# Shaping a nanobody against DNA polymerase subunit beta

A phenylalanine on a short helix is the landmark of this site on DNA polymerase subunit beta from Gammaproteobacteria. Aliphatic side chains flank it, and a loop proline and acidic residues lie elsewhere on the same face.

Target sequence, possibly a single domain: MINQTELLAQIKQLSIENYDIEVVWLYGSRAIGNHTKESDFDLAIAFKNFKLSTIDAFLRPNELAIDWAQKLNIPEEKLSLVDINKVPIYLAFNIVEYGEIIYQTPTSRAFTEQNRIYSQYEYQMIENSQNE

Starting nanobody: QVQLAESGGGLVQAGGSLRLSCAASGRTSGIWTGGWFRQAPGKERDFVAGIRFNTGDLYYADSVKGRFTITRDNYKNTLYLQMDSLKPEDTAVYYCKGLVLTPDGLSMRYVWGQGTLVTVSS

A model of the two together, with the target as the first chain:
Amino acid sequence: MINQTELLAQIKQLSIENYDIEVVWLYGSRAIGNHTKESDFDLAIAFKNFKLSTIDAFLRPNELAIDWAQKLNIPEEKLSLVDINKVPIYLAFNIVEYGEIIYQTPTSRAFTEQNRIYSQYEYQMIENSQNE
Amino acid sequence: QVQLAESGGGLVQAGGSLRLSCAASGRTSGIWTGGWFRQAPGKERDFVAGIRFNTGDLYYADSVKGRFTITRDNYKNTLYLQMDSLKPEDTAVYYCKGLVLTPDGLSMRYVWGQGTLVTVSS
């Protein structure tokens, strides 16, 4: 049985130890409290390093999810870890609007990502209404 | 649940070609990113090739550039790996991996296939 409070504390500690992480959102059923003990852990990350090679940036969320699942002693399939800059805009909107920040550095990164996402989401809604 | 199934592996002579397929099944879902990994006996699982489905952006390990081609079919939610100019060093179990949207589009999860063996004889 996985205790969510203990697991989130471990995720916060893992985040502190990784200098490439600026913000971690918890989203999905566990963020809104509608989860079961069988529910996945849905995490989104704002990464700091934008100068990685394209292949390393592509692989980064996958490799981190594998590493963290091992350290947390949970199956890989129970941990979903995505880059907030590399998801569909409607998902990004749901993450920043309804998700919970469980870790962040003392920077404005969470705020700047929210502003970017709201602007992109608003643009998408205008485009959709103009095509209907 | 979404499942990924690889096919197309087998025995081939050096210099030959194989085409691997990875089909998503279970329910209507989009694949956001897809990739191929391989694991030779006694070695770690290595990245081979990847693709972002929405943009078509492609990523290749240096060891396969120019010889392997990753493609997709959005209608079939299928990922392909065309492997040309095969070498004995390419012998491995090949796994596909997808970052797949849930049916409601409000989450994504990683899914591995079961693997397909590719043996390249000299």

All structures and outcomes here are computed predictions, with no affinity measurements behind them. Numbering is sequential along each chain, rather than by an antibody scheme. Every substitution is in the binder, and each variant is compared with its parent, the best design so far.

## W32M and G50V

Q: In CDR1, Trp32 hydrogen-bonds to the target's Lys86 backbone and rests against Lys86, Val87 and Pro88. In CDR2, Gly50 only grazes target Phe58. What do methionine and valine do here?

A: Predicted affinity is higher, and this variant becomes the parent. Met32 keeps only the Pro88 contact, while Val50 packs against target Thr54, Ile55 and Phe58. The binder's Lys97 and Tyr110 also reach Phe58, as its Phe47 and Arg52 withdraw. Valine plausibly fills a hydrophobic gap, though the substitutions are not tested separately.

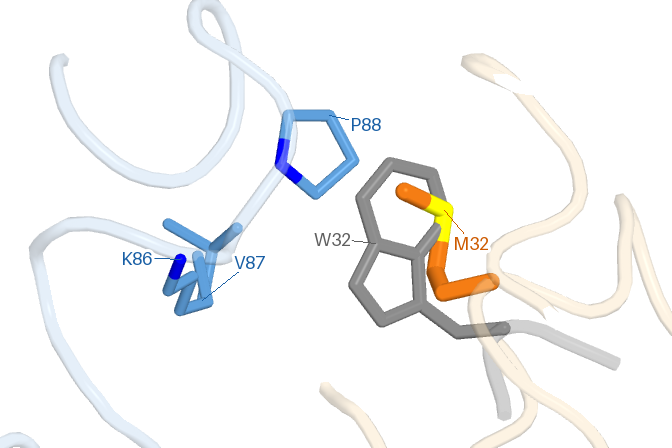
W32M beside target Lys86, Val87 and Pro88, with the old side chain gray, the new one orange and target residues blue. In every panel, a dashed line is a polar contact in that particular model; only those that persist from model to model count as bonds in the text.

## L101F

Q: Leu101, in CDR3, lies against target Pro88. How does an aromatic ring compare?

A: The score is about level, so the parent stays. Phe101 also meets Pro88. Hydrogen bonds form to target Lys86 and Tyr90, but the binder's Val50 loses Thr54 and Ile55, so the changes may cancel.

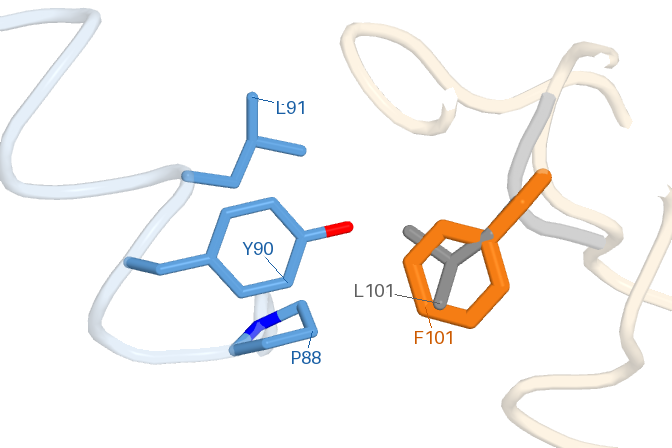
L101F near target Pro88, Tyr90 and Leu91.

## L99I and S107T

Q: In CDR3, Leu99 brushes target Phe58 and Ser107 hydrogen-bonds to target Asp42. What if both become beta-branched?

A: The variant scores far below the parent. No reliable binding pose emerges, so contacts cannot explain the result or single out either substitution.

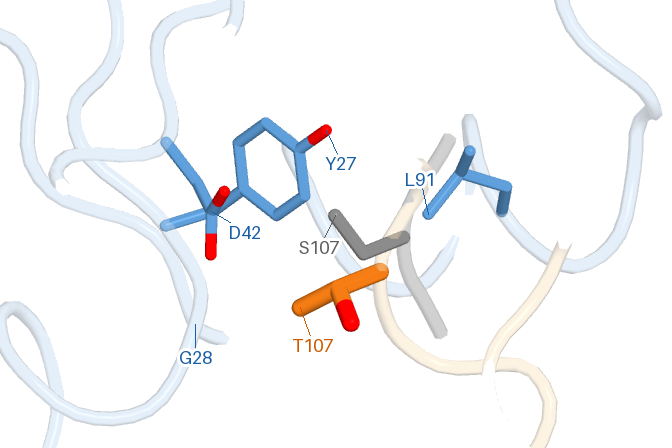
S107T near target Tyr27, Asp42 and Leu91.

## T33L and S107G

Q: Thr33, in CDR1, packs against target Phe58. What follows when it becomes leucine and Ser107 gives up the hydroxyl that meets target Asp42?

A: A large predicted loss follows, and the binder cannot be placed with confidence. Glycine cannot make serine's side-chain bond, and leucine may crowd Phe58, but both explanations are conjecture.

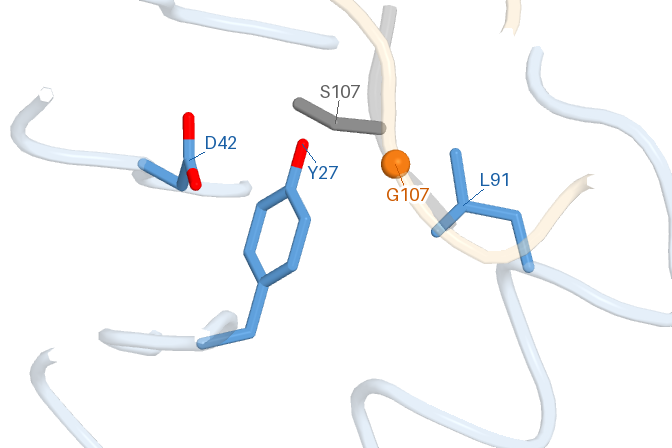
S107G near target Tyr27, Asp42 and Leu91.

## L106D and Y110I

Q: In CDR3, Leu106 touches target Asn94. Tyr110 lies against target Phe58, Pro61 and Asn62 and hydrogen-bonds to the Phe58 backbone. How do aspartate and isoleucine fare?

A: They are far inferior by the score, with no dependable pose. Isoleucine lacks tyrosine's ring and hydroxyl, and aspartate puts charge at a nonpolar position. Either could be responsible.

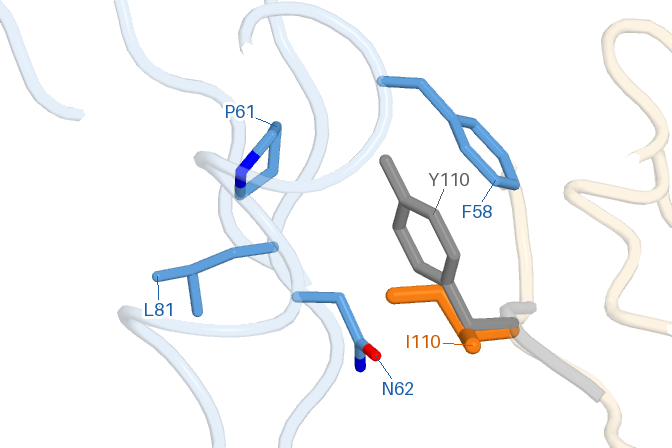
Y110I laid onto the parent's pose, with target Phe58, Pro61, Asn62 and Leu81.

## G30S and V50G

Q: Gly30, in CDR1, makes no steady target contact, whereas Val50 meets target Thr54, Ile55 and Phe58. What happens with serine at 30 and glycine back at 50?

A: Predicted affinity is much lower. The pose shifts, Gly50 hardly reaches Phe58, and the binder's Lys97 and Leu101 lose packing contacts. Ser30 has no stable contact either, making the missing valine the likelier cause, although serine could alter the loop.

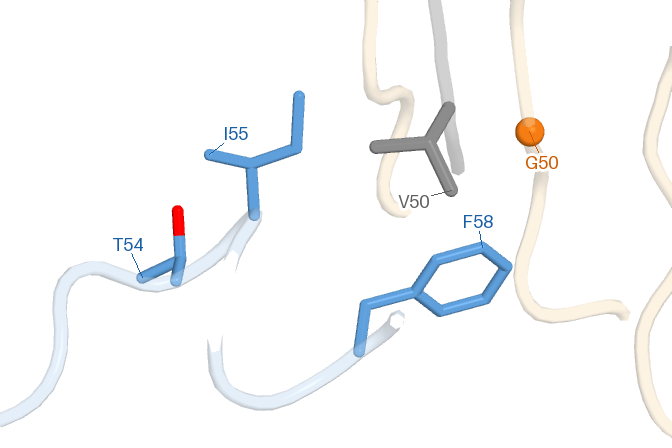
V50G beside target Thr54, Ile55 and Phe58.

## L99Y

Q: Leu99 has only a glancing contact with target Phe58. What does tyrosine's longer reach bring?

A: It brings a large predicted loss. Tyr99 packs against target Phe58 and Val82, so the contacts do not explain the drop. This position may depend on a shape that suits the CDR3 fold.

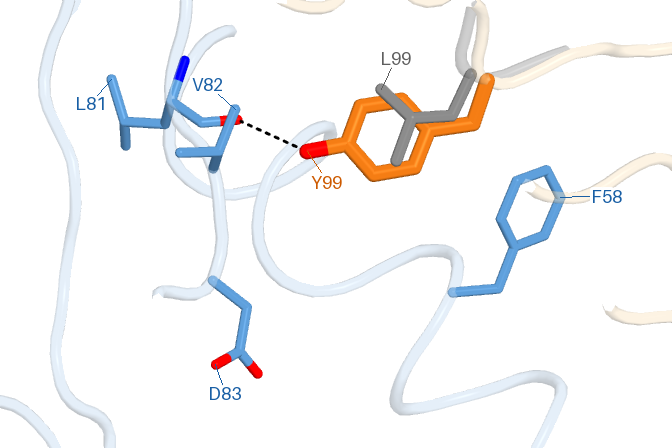
L99Y among target Phe58, Leu81, Val82 and Asp83.

## V50A and R109Q

Q: Val50 sits against the target helix at Thr54, Ile55 and Phe58. Arg109, in CDR3, forms salt bridges with target Asp40 and Asp42 and touches Ser80. How do alanine and glutamine compare?

A: The pair scores well below the parent, and its pose is uncertain. Alanine offers less hydrophobic surface and neutral glutamine cannot form salt bridges, so both may contribute.

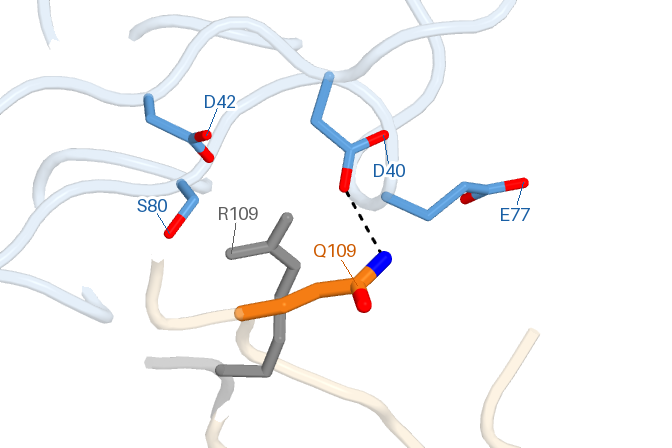
R109Q near target Asp40, Asp42, Glu77 and Ser80.

## G98Q and S107V

Q: Gly98, in CDR3, skims target Phe58, and Ser107 bonds to target Asp42. What comes of glutamine and valine?

A: Predicted affinity is far lower. Gln98 finds no steady partner. Val107 touches target Tyr27 and Asp42 without a hydrogen bond, and the binder's Val50 slips off Thr54 and Ile55. A new salt bridge from binder Arg45 to target Glu76 does not compensate. A nonpolar group beside aspartate may be costly, as may losing glycine's backbone freedom.

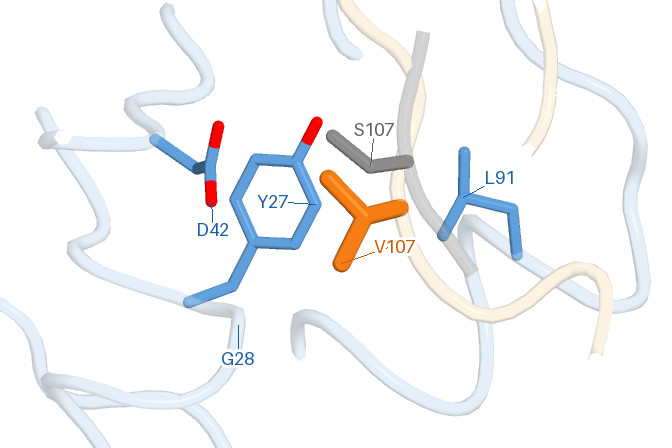
S107V near target Tyr27, Asp42 and Leu91.

## L99I

Q: What if Leu99, at the edge of target Phe58, becomes isoleucine with no other change?

A: The variant is far inferior by the score and lacks a trustworthy pose. This substitution alone could therefore account for the earlier loss with S107T. Since tyrosine also fares poorly, leucine's particular shape seems to matter.

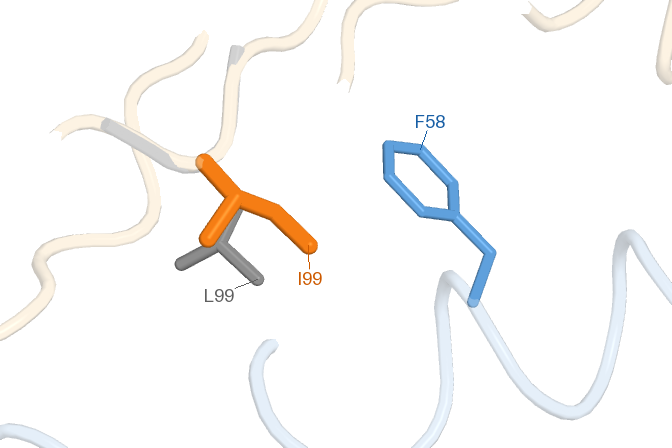
L99I beside target Phe58.

## T33W and S107K

Q: Thr33 contacts target Phe58, and Ser107 hydrogen-bonds to target Asp42. What do a bulky ring and a positive charge do?

A: The variant scores below the parent. Trp33 packs against target Thr54 and Phe58, and Lys107 forms a salt bridge with Asp42. These favorable-looking contacts leave the loss unexplained, though both larger side chains may be hard to accommodate.

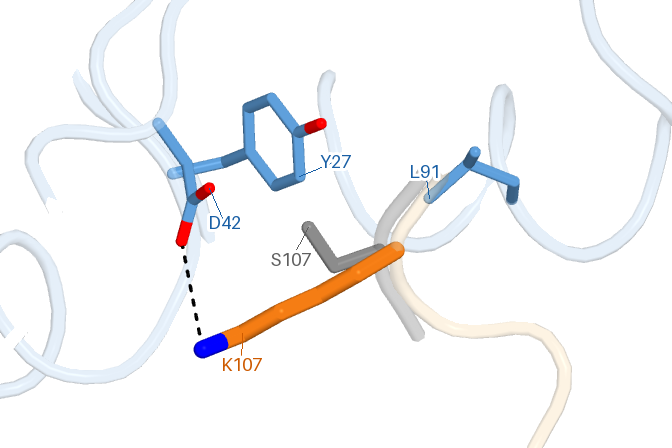
S107K near target Tyr27, Asp42 and Leu91.

## Y59N

Q: Tyr59, in CDR2, leans on target Ile55. How does the smaller asparagine perform?

A: It is superior by the score, and the variant becomes the parent. Asn59 packs against target Thr54 and Ile55 and hydrogen-bonds to the backbone of both. Backbone NH groups at the start of a helix lack partners within it, so the amide probably caps this one.

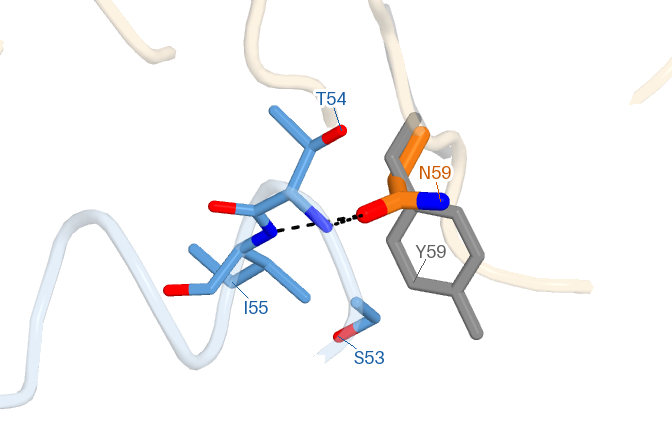
Y59N beside target Ser53, Thr54 and Ile55.

## L58Y and N59Q

Q: The binder's Leu58 just reaches target Thr54, while Asn59 bonds to the Thr54 and Ile55 backbone. What changes with tyrosine and a longer amide?

A: Predicted affinity is essentially unchanged, and the parent is kept. Tyr58 remains peripheral. Gln59 retains the backbone bonds and adds one to target Ser53, but stops packing against Thr54. Either amide appears able to cap the helix.

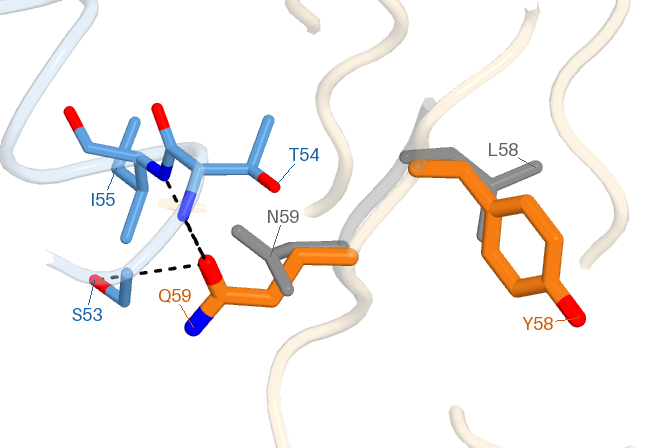
N59Q and L58Y near target Ser53, Thr54 and Ile55.

## V50G and L106K

Q: Val50 contacts target Thr54, Ile55 and Phe58, and Leu106 contacts target Asn94. What is the effect of glycine and lysine?

A: There is a large predicted loss, with no credible pose. It echoes the other variants that shrink Val50 or put charge at 106, but the two effects cannot be separated.

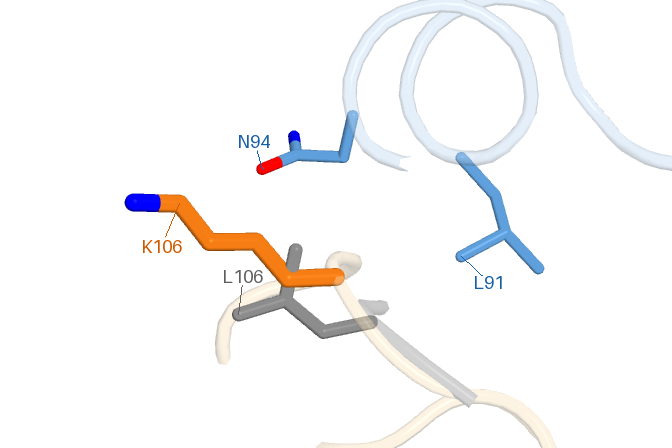
L106K near target Leu91 and Asn94.

## L106F

Q: What if Leu106, next to target Asn94, becomes phenylalanine?

A: The variant scores about the same, leaving the parent in place. Phe106 keeps Asn94 and adds target Tyr90, which also hydrogen-bonds to the binder's Gly105 backbone. Meanwhile, binder Arg109 stops packing against target Ser80. The position seems to accept either hydrophobic shape.

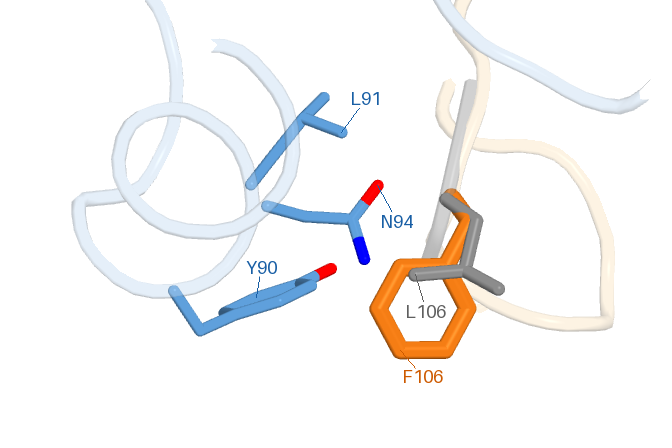
L106F beside target Tyr90, Leu91 and Asn94.

## The resulting design

The best design carries W32M, G50V and Y59N. It scores far above the start, and its interface is predicted with confidence.

Final nanobody: QVQLAESGGGLVQAGGSLRLSCAASGRTSGIMTGGWFRQAPGKERDFVAVIRFNTGDLNYADSVKGRFTITRDNYKNTLYLQMDSLKPEDTAVYYCKGLVLTPDGLSMRYVWGQGTLVTVSS

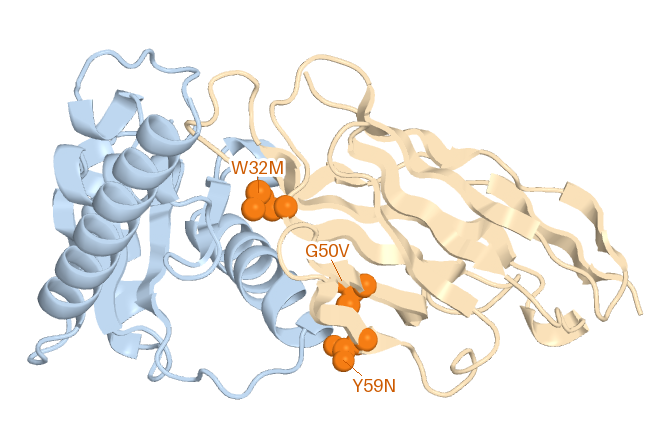
The final complex, with the target pale blue, the binder pale orange and side chains that differ from the start shown as orange spheres.

## What this target wants

The predictions favor hydrophobic cover over the target's Ile55 and Phe58, supplied by binder Val50 with Thr33, Phe37, Phe47, Lys97 and Tyr110 around it. They also favor an amide at binder position 59, bonding to the backbone where that helix begins.

Toward the target's acidic patch, the favored design keeps a small hydroxyl at Ser107 for Asp42 and a positive charge at Arg109 for Asp40 and Asp42. Binder Tyr110 bonds to the Phe58 backbone, and Lys97 to target Asn62. The evidence for positions 33, 107, 109 and 110 comes only from paired substitutions. Binder Met108, never varied, covers target Val82, Val87 and Leu91.

Binder Met32 and either leucine or phenylalanine at 101 suit target Pro88, and the same two choices serve at 106. The predictions argue most directly against replacing Leu99 with isoleucine or tyrosine, and more tentatively against shrinking Val50 or placing charge at 106. Extra contacts alone do not ensure higher predicted affinity.